# Reading a minibinder interface on a DUF86 domain-containing protein

A lone loop tyrosine stands out at this site on a DUF86 domain-containing protein. The other residues around it belong to short strands or to helices rich in arginine and glutamate. A 93-residue minibinder was placed against this surface and changed step by step, with each design compared to the template, the best design up to that point. All structures and binding effects were computed by a model, and none was measured.

Target sequence: MSRDDAYLLDLLLMAKDAHEFTKNQTRESFLSDRKGQYAVIRCLEVIGEVSKRLSPETIRRFSSIEWSSMARMRDMLIHSYGKVDLDEIWDTVKEDIPHLIATLEPCIDEFERQ

Starting binder: GVAAVLEEFREELEAGLHAIDPDIEQEAFAALGYGFFTIGAFVVLPADNSLYYFSYELEADDEYYEDPEYADSLDEEEAEEAIEDIVAFIAAQ

Here is the predicted structure of the unmutated complex.
Amino acid sequence: MSRDDAYLLDLLLMAKDAHEFTKNQTRESFLSDRKGQYAVIRCLEVIGEVSKRLSPETIRRFSSIEWSSMARMRDMLIHSYGKVDLDEIWDTVKEDIPHLIATLEPCIDEFERQ
Amino acid sequence: GVAAVLEEFREELEAGLHAIDPDIEQEAFAALGYGFFTIGAFVVLPADNSLYYFSYELEADDEYYEDPEYADSLDEEEAEEAIEDIVAFIAAQ
Repeated sequence: MSRDDAYLLDLLLMAKDAHEFTKNQTRESFLSDRKGQYAVIRCLEVIGEVSKRLSPETIRRFSSIEWSSMARMRDMLIHSYGKVDLDEIWDTVKEDIPHLIATLEPCIDEFERQ
Repeated sequence: GVAAVLEEFREELEAGLHAIDPDIEQEAFAALGYGFFTIGAFVVLPADNSLYYFSYELEADDEYYEDPEYADSLDEEEAEEAIEDIVAFIAAQ
């Protein structure tokens, strides 16, 4: 398993977790679910951090993913000592995460291969 | 080991937040990340029910074992400063 393959697997698993935590929620119920909010925010931080560590070759291979947007997500969470915008978190999970999963999940066997 | 040290800092942060308000809704964490460790908290301010998120990245890899003074100051002094910053911010709200 290459270093980037391990990163992509972690990123995919975090994306799937973020989806799982929100799949049976509405925006309103998510805004009331503190445990779900905490879990999702930590997933998004890992996704953003991993995105910054991927090689240029991997970025080009998966060019349909907007990696700069993924990296900005991590930067917003890490460099913002303040109030969380929960609507932005919800929008990210519902608007951006599905494409990430759809793009990477077909490759999961490759990421896990020795 | 590192897990015990991280838990001590997590507990210290939790206690600092509870000292401001013993009923404060918070979840302090300390965890190992990708070449660093993280200390921080989720805190809900009761006045407006706002969620605040703090996350400080501190060096935790073995690159610092060859300079014990640097490693020591990054592991404990930086963690104490992060805790103080978080607690001071919440206390001022």

At the start, the binder's third strand paired with the target's backbone at Gly82 and Val84, while side chains from its sheet and one loop reached toward the target's helices. Every change below is in the binder.

## 1. F29D+F42W

With F29D+F42W, the predicted interaction with the target suffered badly. Binder Phe29, on the first strand, had rested against target Arg42, and binder Phe42, on the second, against target Tyr38, Ile41 and Arg42. The variant could not be placed reliably. Losing one ring or enlarging the other might have spoiled the fit.

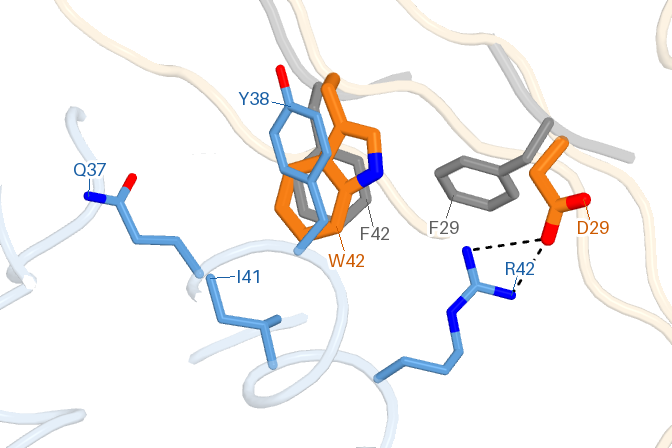
F42W and F29D near target Tyr38, Ile41 and Arg42, with old side chains in gray, new ones in orange and target residues in blue. These views use one predicted model apiece and draw its polar contacts as dashes; the text counts only contacts that most of the models share.

## 2. Y34Q+S55M

The Y34Q+S55M variant looked, in the model, like neither a better nor a worse binder than the template. In the binder's loop, Tyr34 had touched target Tyr7, Val46 and Val50 and hydrogen-bonded to Asp10 and Arg53. Glutamine kept only the Tyr7 contact. On the third strand, Met55 packed against target Glu45 where serine had made a hydrogen bond, and binder Tyr53 lost its own bond to Glu45. These losses evidently mattered little or were offset.

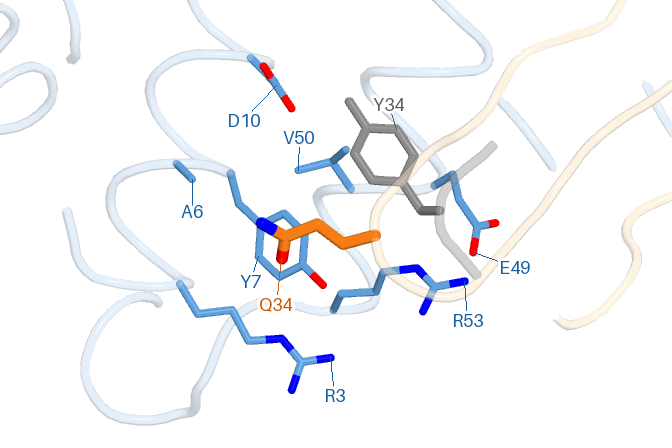
Y34Q beside target Tyr7, Asp10, Val50 and Arg53.

## 3. Y34L+Y52R

Y34L+Y52R was predicted to be favorable, and it became the template. Binder Leu34 gave up the tyrosine's wider reach, settling against target Ala6 and Tyr7 with a backbone hydrogen bond to Tyr7. On the third strand, Arg52 kept the packing on target Gly82 and Lys83 and added a hydrogen bond to the backbone of Tyr81, the loop tyrosine. Arginine's long, donor-tipped side chain suits such a reach, but either change could have supplied the gain.

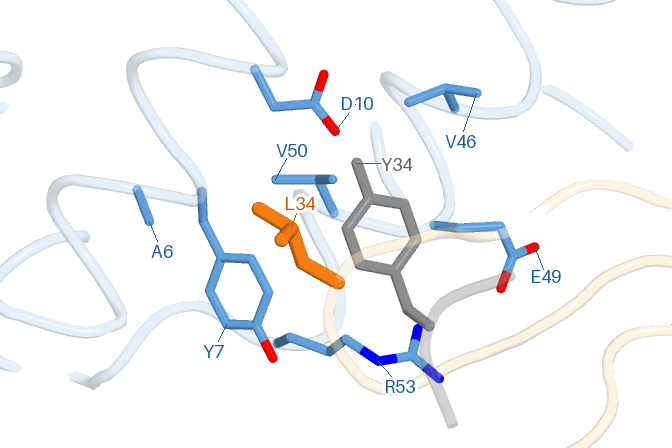
Y34L with target Ala6, Tyr7, Val46 and Val50.

## 4. L51M+S55T

The modelled interaction suffered greatly with L51M+S55T. On the third strand, Met51 kept leucine's contacts with target Tyr38 and Val84 and also reached Gln37 and Leu86. Thr55 still bonded to target Glu45 and added Ile78. Elsewhere, however, binder Leu34 and Asn49 lost backbone hydrogen bonds to target Tyr7 and Arg34, and binder Tyr53 left target Ile78. The new side chains may have shifted the binder out of its seat.

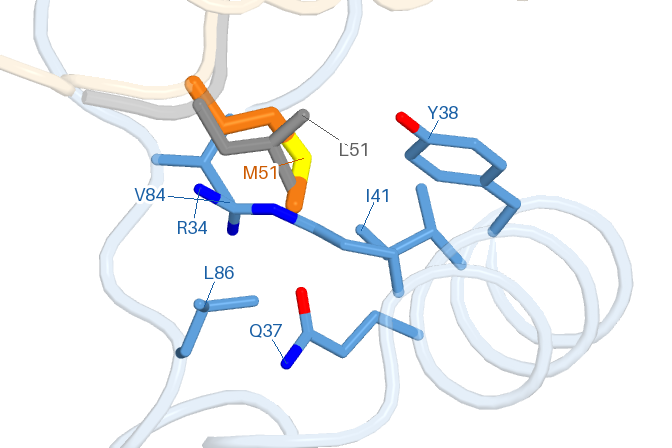
L51M among target Gln37, Tyr38, Val84 and Leu86.

## 5. F29H+L51D

The F29H+L51D variant looked like a far worse binder in the prediction, which found no dependable placement for it. Binder Leu51 had nestled against target Tyr38 and Val84, where a charged aspartate would probably pay dearly for shedding water. The more polar ring at binder position 29, beside target Arg42, may have contributed too.

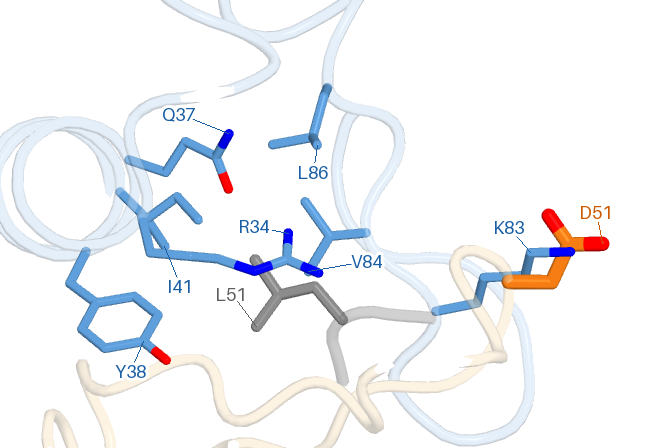
L51D laid onto the earlier design's pose, near target Tyr38, Ile41 and Val84.

## 6. Y53R

Y53R was computed to be strongly unfavorable. Binder Tyr53, in the middle of the third strand, had packed on target Ile41, Arg42, Glu45 and Ile78 and hydrogen-bonded to Arg42 and Glu45. Arginine kept Ile41, formed a salt bridge with Glu45 and bonded to the backbone of target Leu77. It lost Arg42 and Ile78, and binder Phe42 also parted from target Arg42. A salt bridge apparently could not replace a ring that fitted both nonpolar and charged neighbors.

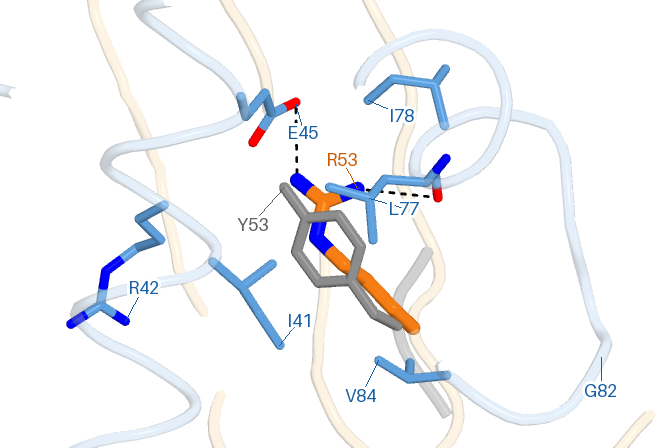
Y53R amid target Ile41, Arg42, Glu45, Leu77 and Ile78.

## 7. A31D+N49E

The predicted interaction was essentially unaffected by A31D+N49E, so the template stayed. On the first strand, Asp31 turned a glancing contact with target Arg42 into a salt bridge. On the third, Glu49 only grazed target Arg34, losing asparagine's backbone hydrogen bond. Binder Glu25 gained a salt bridge to Arg34, while binder Glu27 lost one to target Lys35. The gains and losses seem to have cancelled.

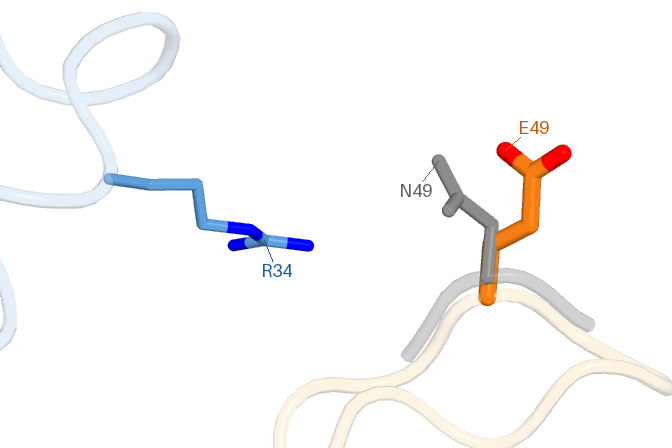
N49E next to target Arg34.

## 8. L51M+F89V

The L51M+F89V variant was modelled as a worse binder than the template. Binder Met51 again spread further than leucine, this time adding target Gln37, Ile41 and Leu86. Val89, on the binder's second helix, still touched target Tyr81. Binder Glu25 gained a salt bridge to target Arg34, but binder Asn49 again lost its backbone bond there. Both methionine designs had now fared worse, hinting that leucine fitted better, although neither isolated the change.

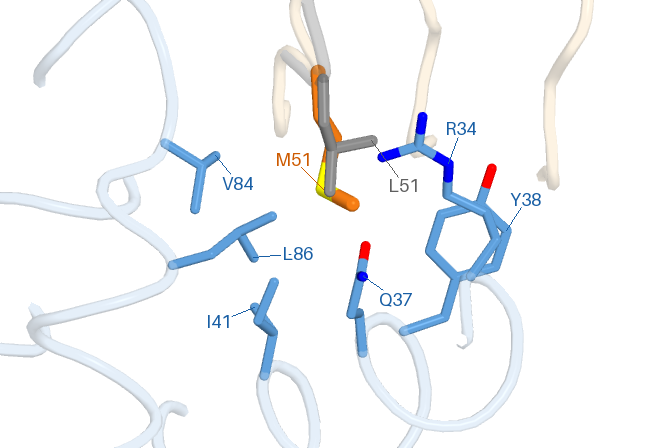
L51M with target Gln37, Tyr38, Ile41, Val84 and Leu86.

## 9. L51R+Y53S

For L51R+Y53S, the prediction was highly unfavorable, with no trustworthy bound arrangement. One change put a charge where binder Leu51 had met target Tyr38 and Val84. The other removed the ring that had covered target Ile41 and Ile78. Either could plausibly have undermined the third strand's grip.

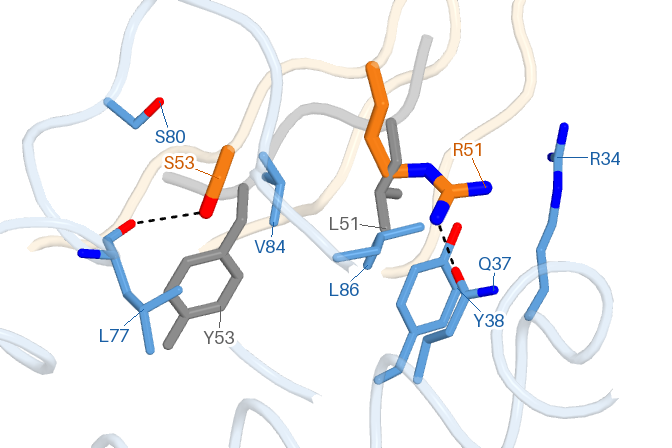
Y53S and L51R near target Tyr38, Leu77, Ser80 and Val84.

## 10. N49G+S55L

The computed interaction suffered severely with N49G+S55L, and the binder's position became uncertain. Binder Asn49 had made a backbone hydrogen bond to target Arg34, and binder Ser55 had bonded to target Glu45. Glycine may have loosened the strand, or branched leucine may have crowded a charged patch. Losing the serine hydroxyl was an unlikely sole cause, given the tolerance of methionine in design 2.

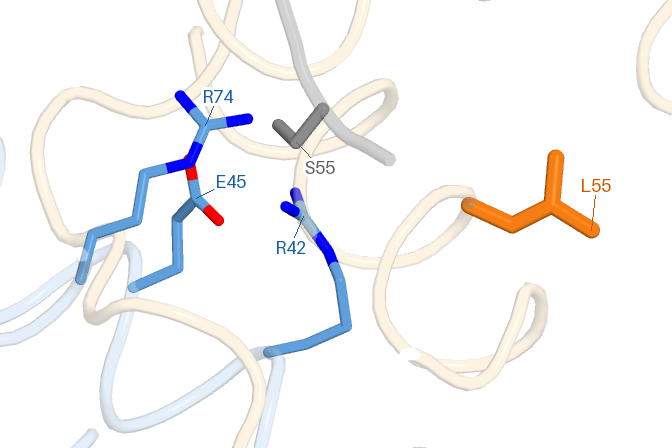
S55L laid onto the earlier design's pose, beside target Arg42, Glu45 and Arg74.

## 11. F42V+Y53K

The F42V+Y53K variant looked like a much worse binder to the model, which could not settle on a complex. Binder Phe42 and Tyr53 had both packed on target Ile41 and Arg42 from neighboring strands. A short valine and a flexible, charged lysine probably covered that helix poorly.

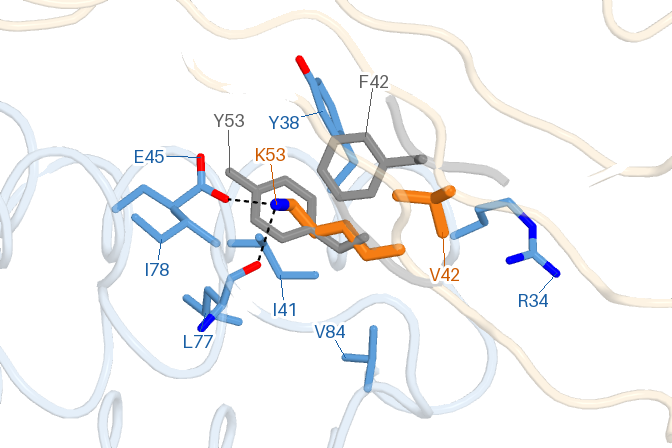
Y53K and F42V with target Tyr38, Ile41, Glu45 and Ile78.

## 12. F42V

F42V alone was predicted to be very unfavorable. Binder Val42 still reached target Tyr38 but lost Ile41 and Arg42. The salt bridge from binder Glu27 to target Lys35 also disappeared, as did the backbone bond from binder Asn49 to target Arg34. Being nonpolar was evidently not enough here, and phenylalanine's reach along the helix seemed to matter.

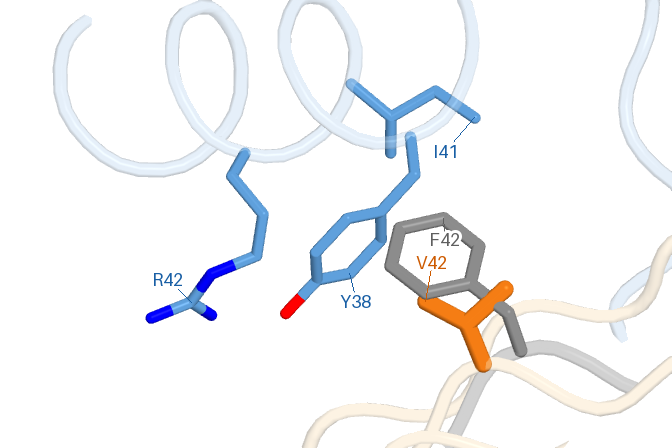
F42V facing target Tyr38, Ile41 and Arg42.

## 13. E27L

The interaction between the target and the E27L variant was expected to suffer. On the binder's first strand, Glu27 had both leaned on target Tyr38 and formed a salt bridge with Lys35. Leucine preserved only the packing. The lost charge pair was the likely cost, since no new bridges appeared to offset it, as they had in design 7.

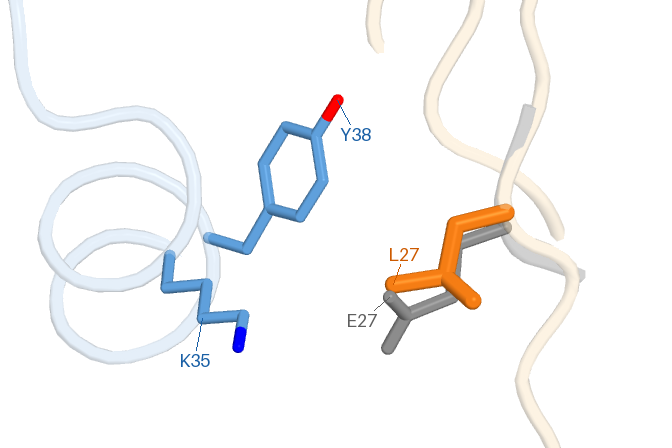
E27L beside target Lys35 and Tyr38.

## 14. F36Y

The F36Y variant looked like a better binder in the prediction and became the new template. On the second strand, Tyr36 lay against target Glu49 and Arg53, just as phenylalanine had, and binder Glu57 gained packing on Glu49. A hydroxyl may be more comfortable among these charges, but it showed no new hydrogen bond, so the contacts did not fully explain the gain.

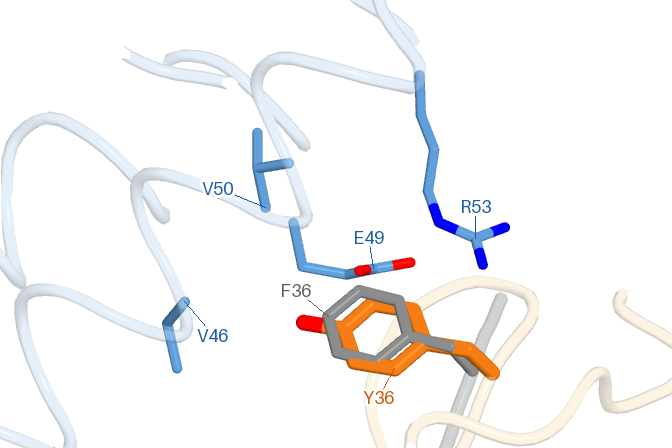
F36Y against target Val46, Glu49, Val50 and Arg53.

## 15. R52Y+Y53F

R52Y+Y53F was modelled as sharply unfavorable. Restoring tyrosine at binder position 52 removed the bond to the backbone of target Tyr81. Binder Phe53 kept its backbone pairing with target Gly82, but lost the hydrogen bonds to Arg42 and Glu45 and traded packing on Arg42 and Ile78 for Leu77. Binder Thr38 and Glu27 also lost their links to target Arg42 and Lys35. The thinned polar network probably mattered, though the two changes could not be separated.

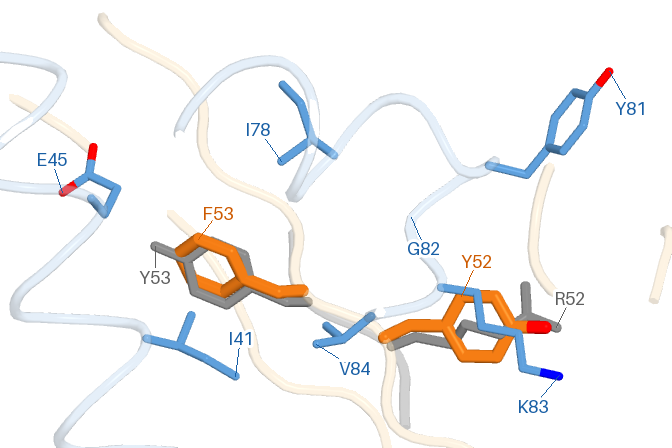
Y53F and R52Y along target Ile41, Glu45, Tyr81, Gly82 and Lys83.

## 16. S55P

The predicted interaction suffered with S55P. In this template, binder Ser55 had made a backbone hydrogen bond to target Arg74, whereas proline packed on Ile78. Binder Val44 and Asn49 gained contacts with target Arg34, but binder Thr38 lost its bond to target Arg42 and binder Glu57 left target Glu49. Proline's rigid ring fits poorly in strands and may have distorted this one.

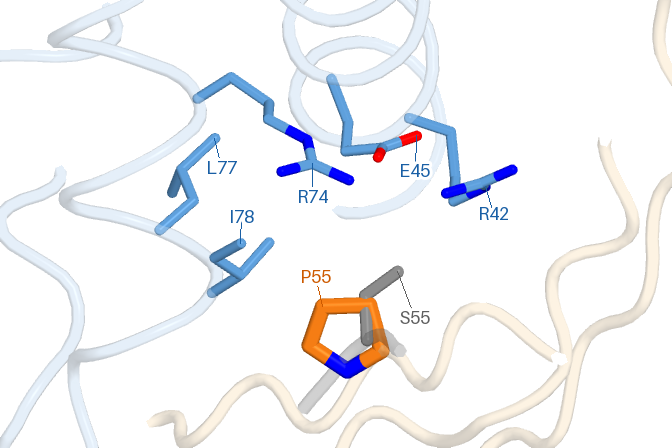
S55P near target Glu45, Arg74 and Ile78.

## 17. Y53F+S55P

The Y53F+S55P variant was computed to be a far worse binder, and no convincing complex emerged. It lacked the hydroxyl of binder Tyr53, near target Arg42 and Glu45, and also carried proline in the same strand. Proline alone had been less damaging, which suggested that losing the hydroxyl added to the cost.

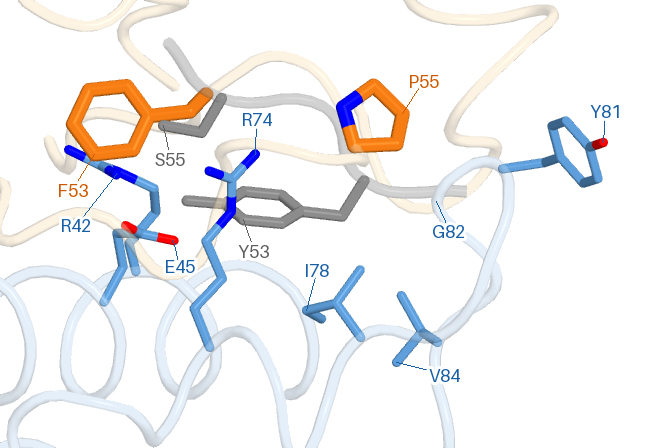
Y53F and S55P laid onto the earlier design's pose, near target Arg42, Glu45, Arg74 and Gly82.

## 18. L34I+Y53F

The prediction for L34I+Y53F was strongly unfavorable. Binder Ile34 lost both the packing and the backbone bond to target Tyr7, and merely brushed Arg42. Binder Phe53 lay against target Ile41, Leu77 and Ile78, with no hydrogen bonds to Arg42, Glu45 or Gly82. Salt bridges from binder Glu27 and Glu59 to target Lys35 and Arg53 vanished too. Every design with Phe53 had fared much worse, pointing to the hydroxyl, although another change always accompanied it.

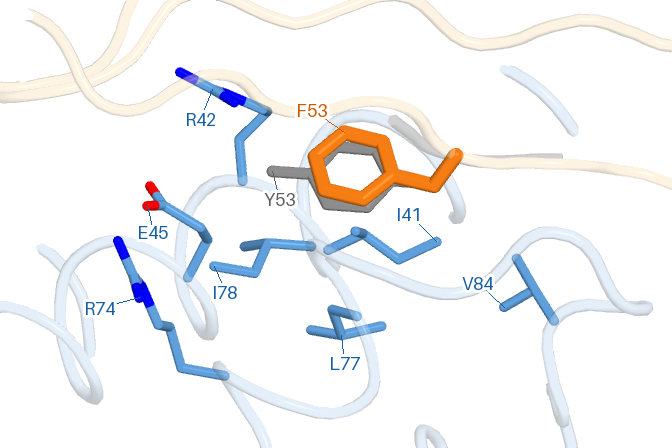
Y53F among target Ile41, Arg42, Glu45, Leu77 and Ile78.

## What the target wants

Design 14, carrying Y34L+F36Y+Y52R, was the best overall. It was predicted to bind far better than the starting design, with a confidently modelled interface.

Final binder: GVAAVLEEFREELEAGLHAIDPDIEQEAFAALGLGYFTIGAFVVLPADNSLRYFSYELEADDEYYEDPEYADSLDEEEAEEAIEDIVAFIAAQ

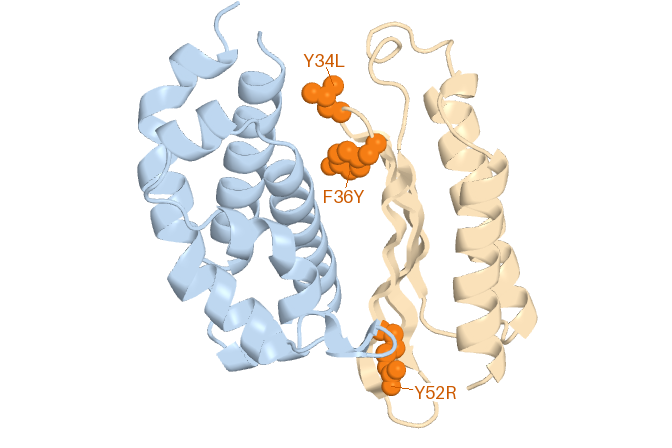
The whole final complex, with the target in pale blue, the binder in pale orange and side chains that differ from the start as orange spheres.

The predictions favored a binder strand paired with target Gly82 and Val84, with closely fitting side chains around it. Tyrosine at binder position 53 offered a ring for target Ile41 and Ile78 and a hydroxyl for Arg42 and Glu45. Phenylalanine at binder position 42 spanned target Tyr38, Ile41 and Arg42, and leucine at 51 sat against target Tyr38 and Val84.

Around this center, the model preferred an acid at binder position 27 for target Lys35 and a tyrosine at 36 against target Glu49 and Arg53. Binder Leu34, beside target Tyr7, and Arg52, reaching the backbone of target Tyr81, were favored as a pair.

The predictions argued against shrinking binder Phe42, replacing Tyr53 or putting proline at 55 and, less directly, against charge or methionine at 51. Extra contacts were no guarantee of better predicted binding, especially when established ones were lost elsewhere.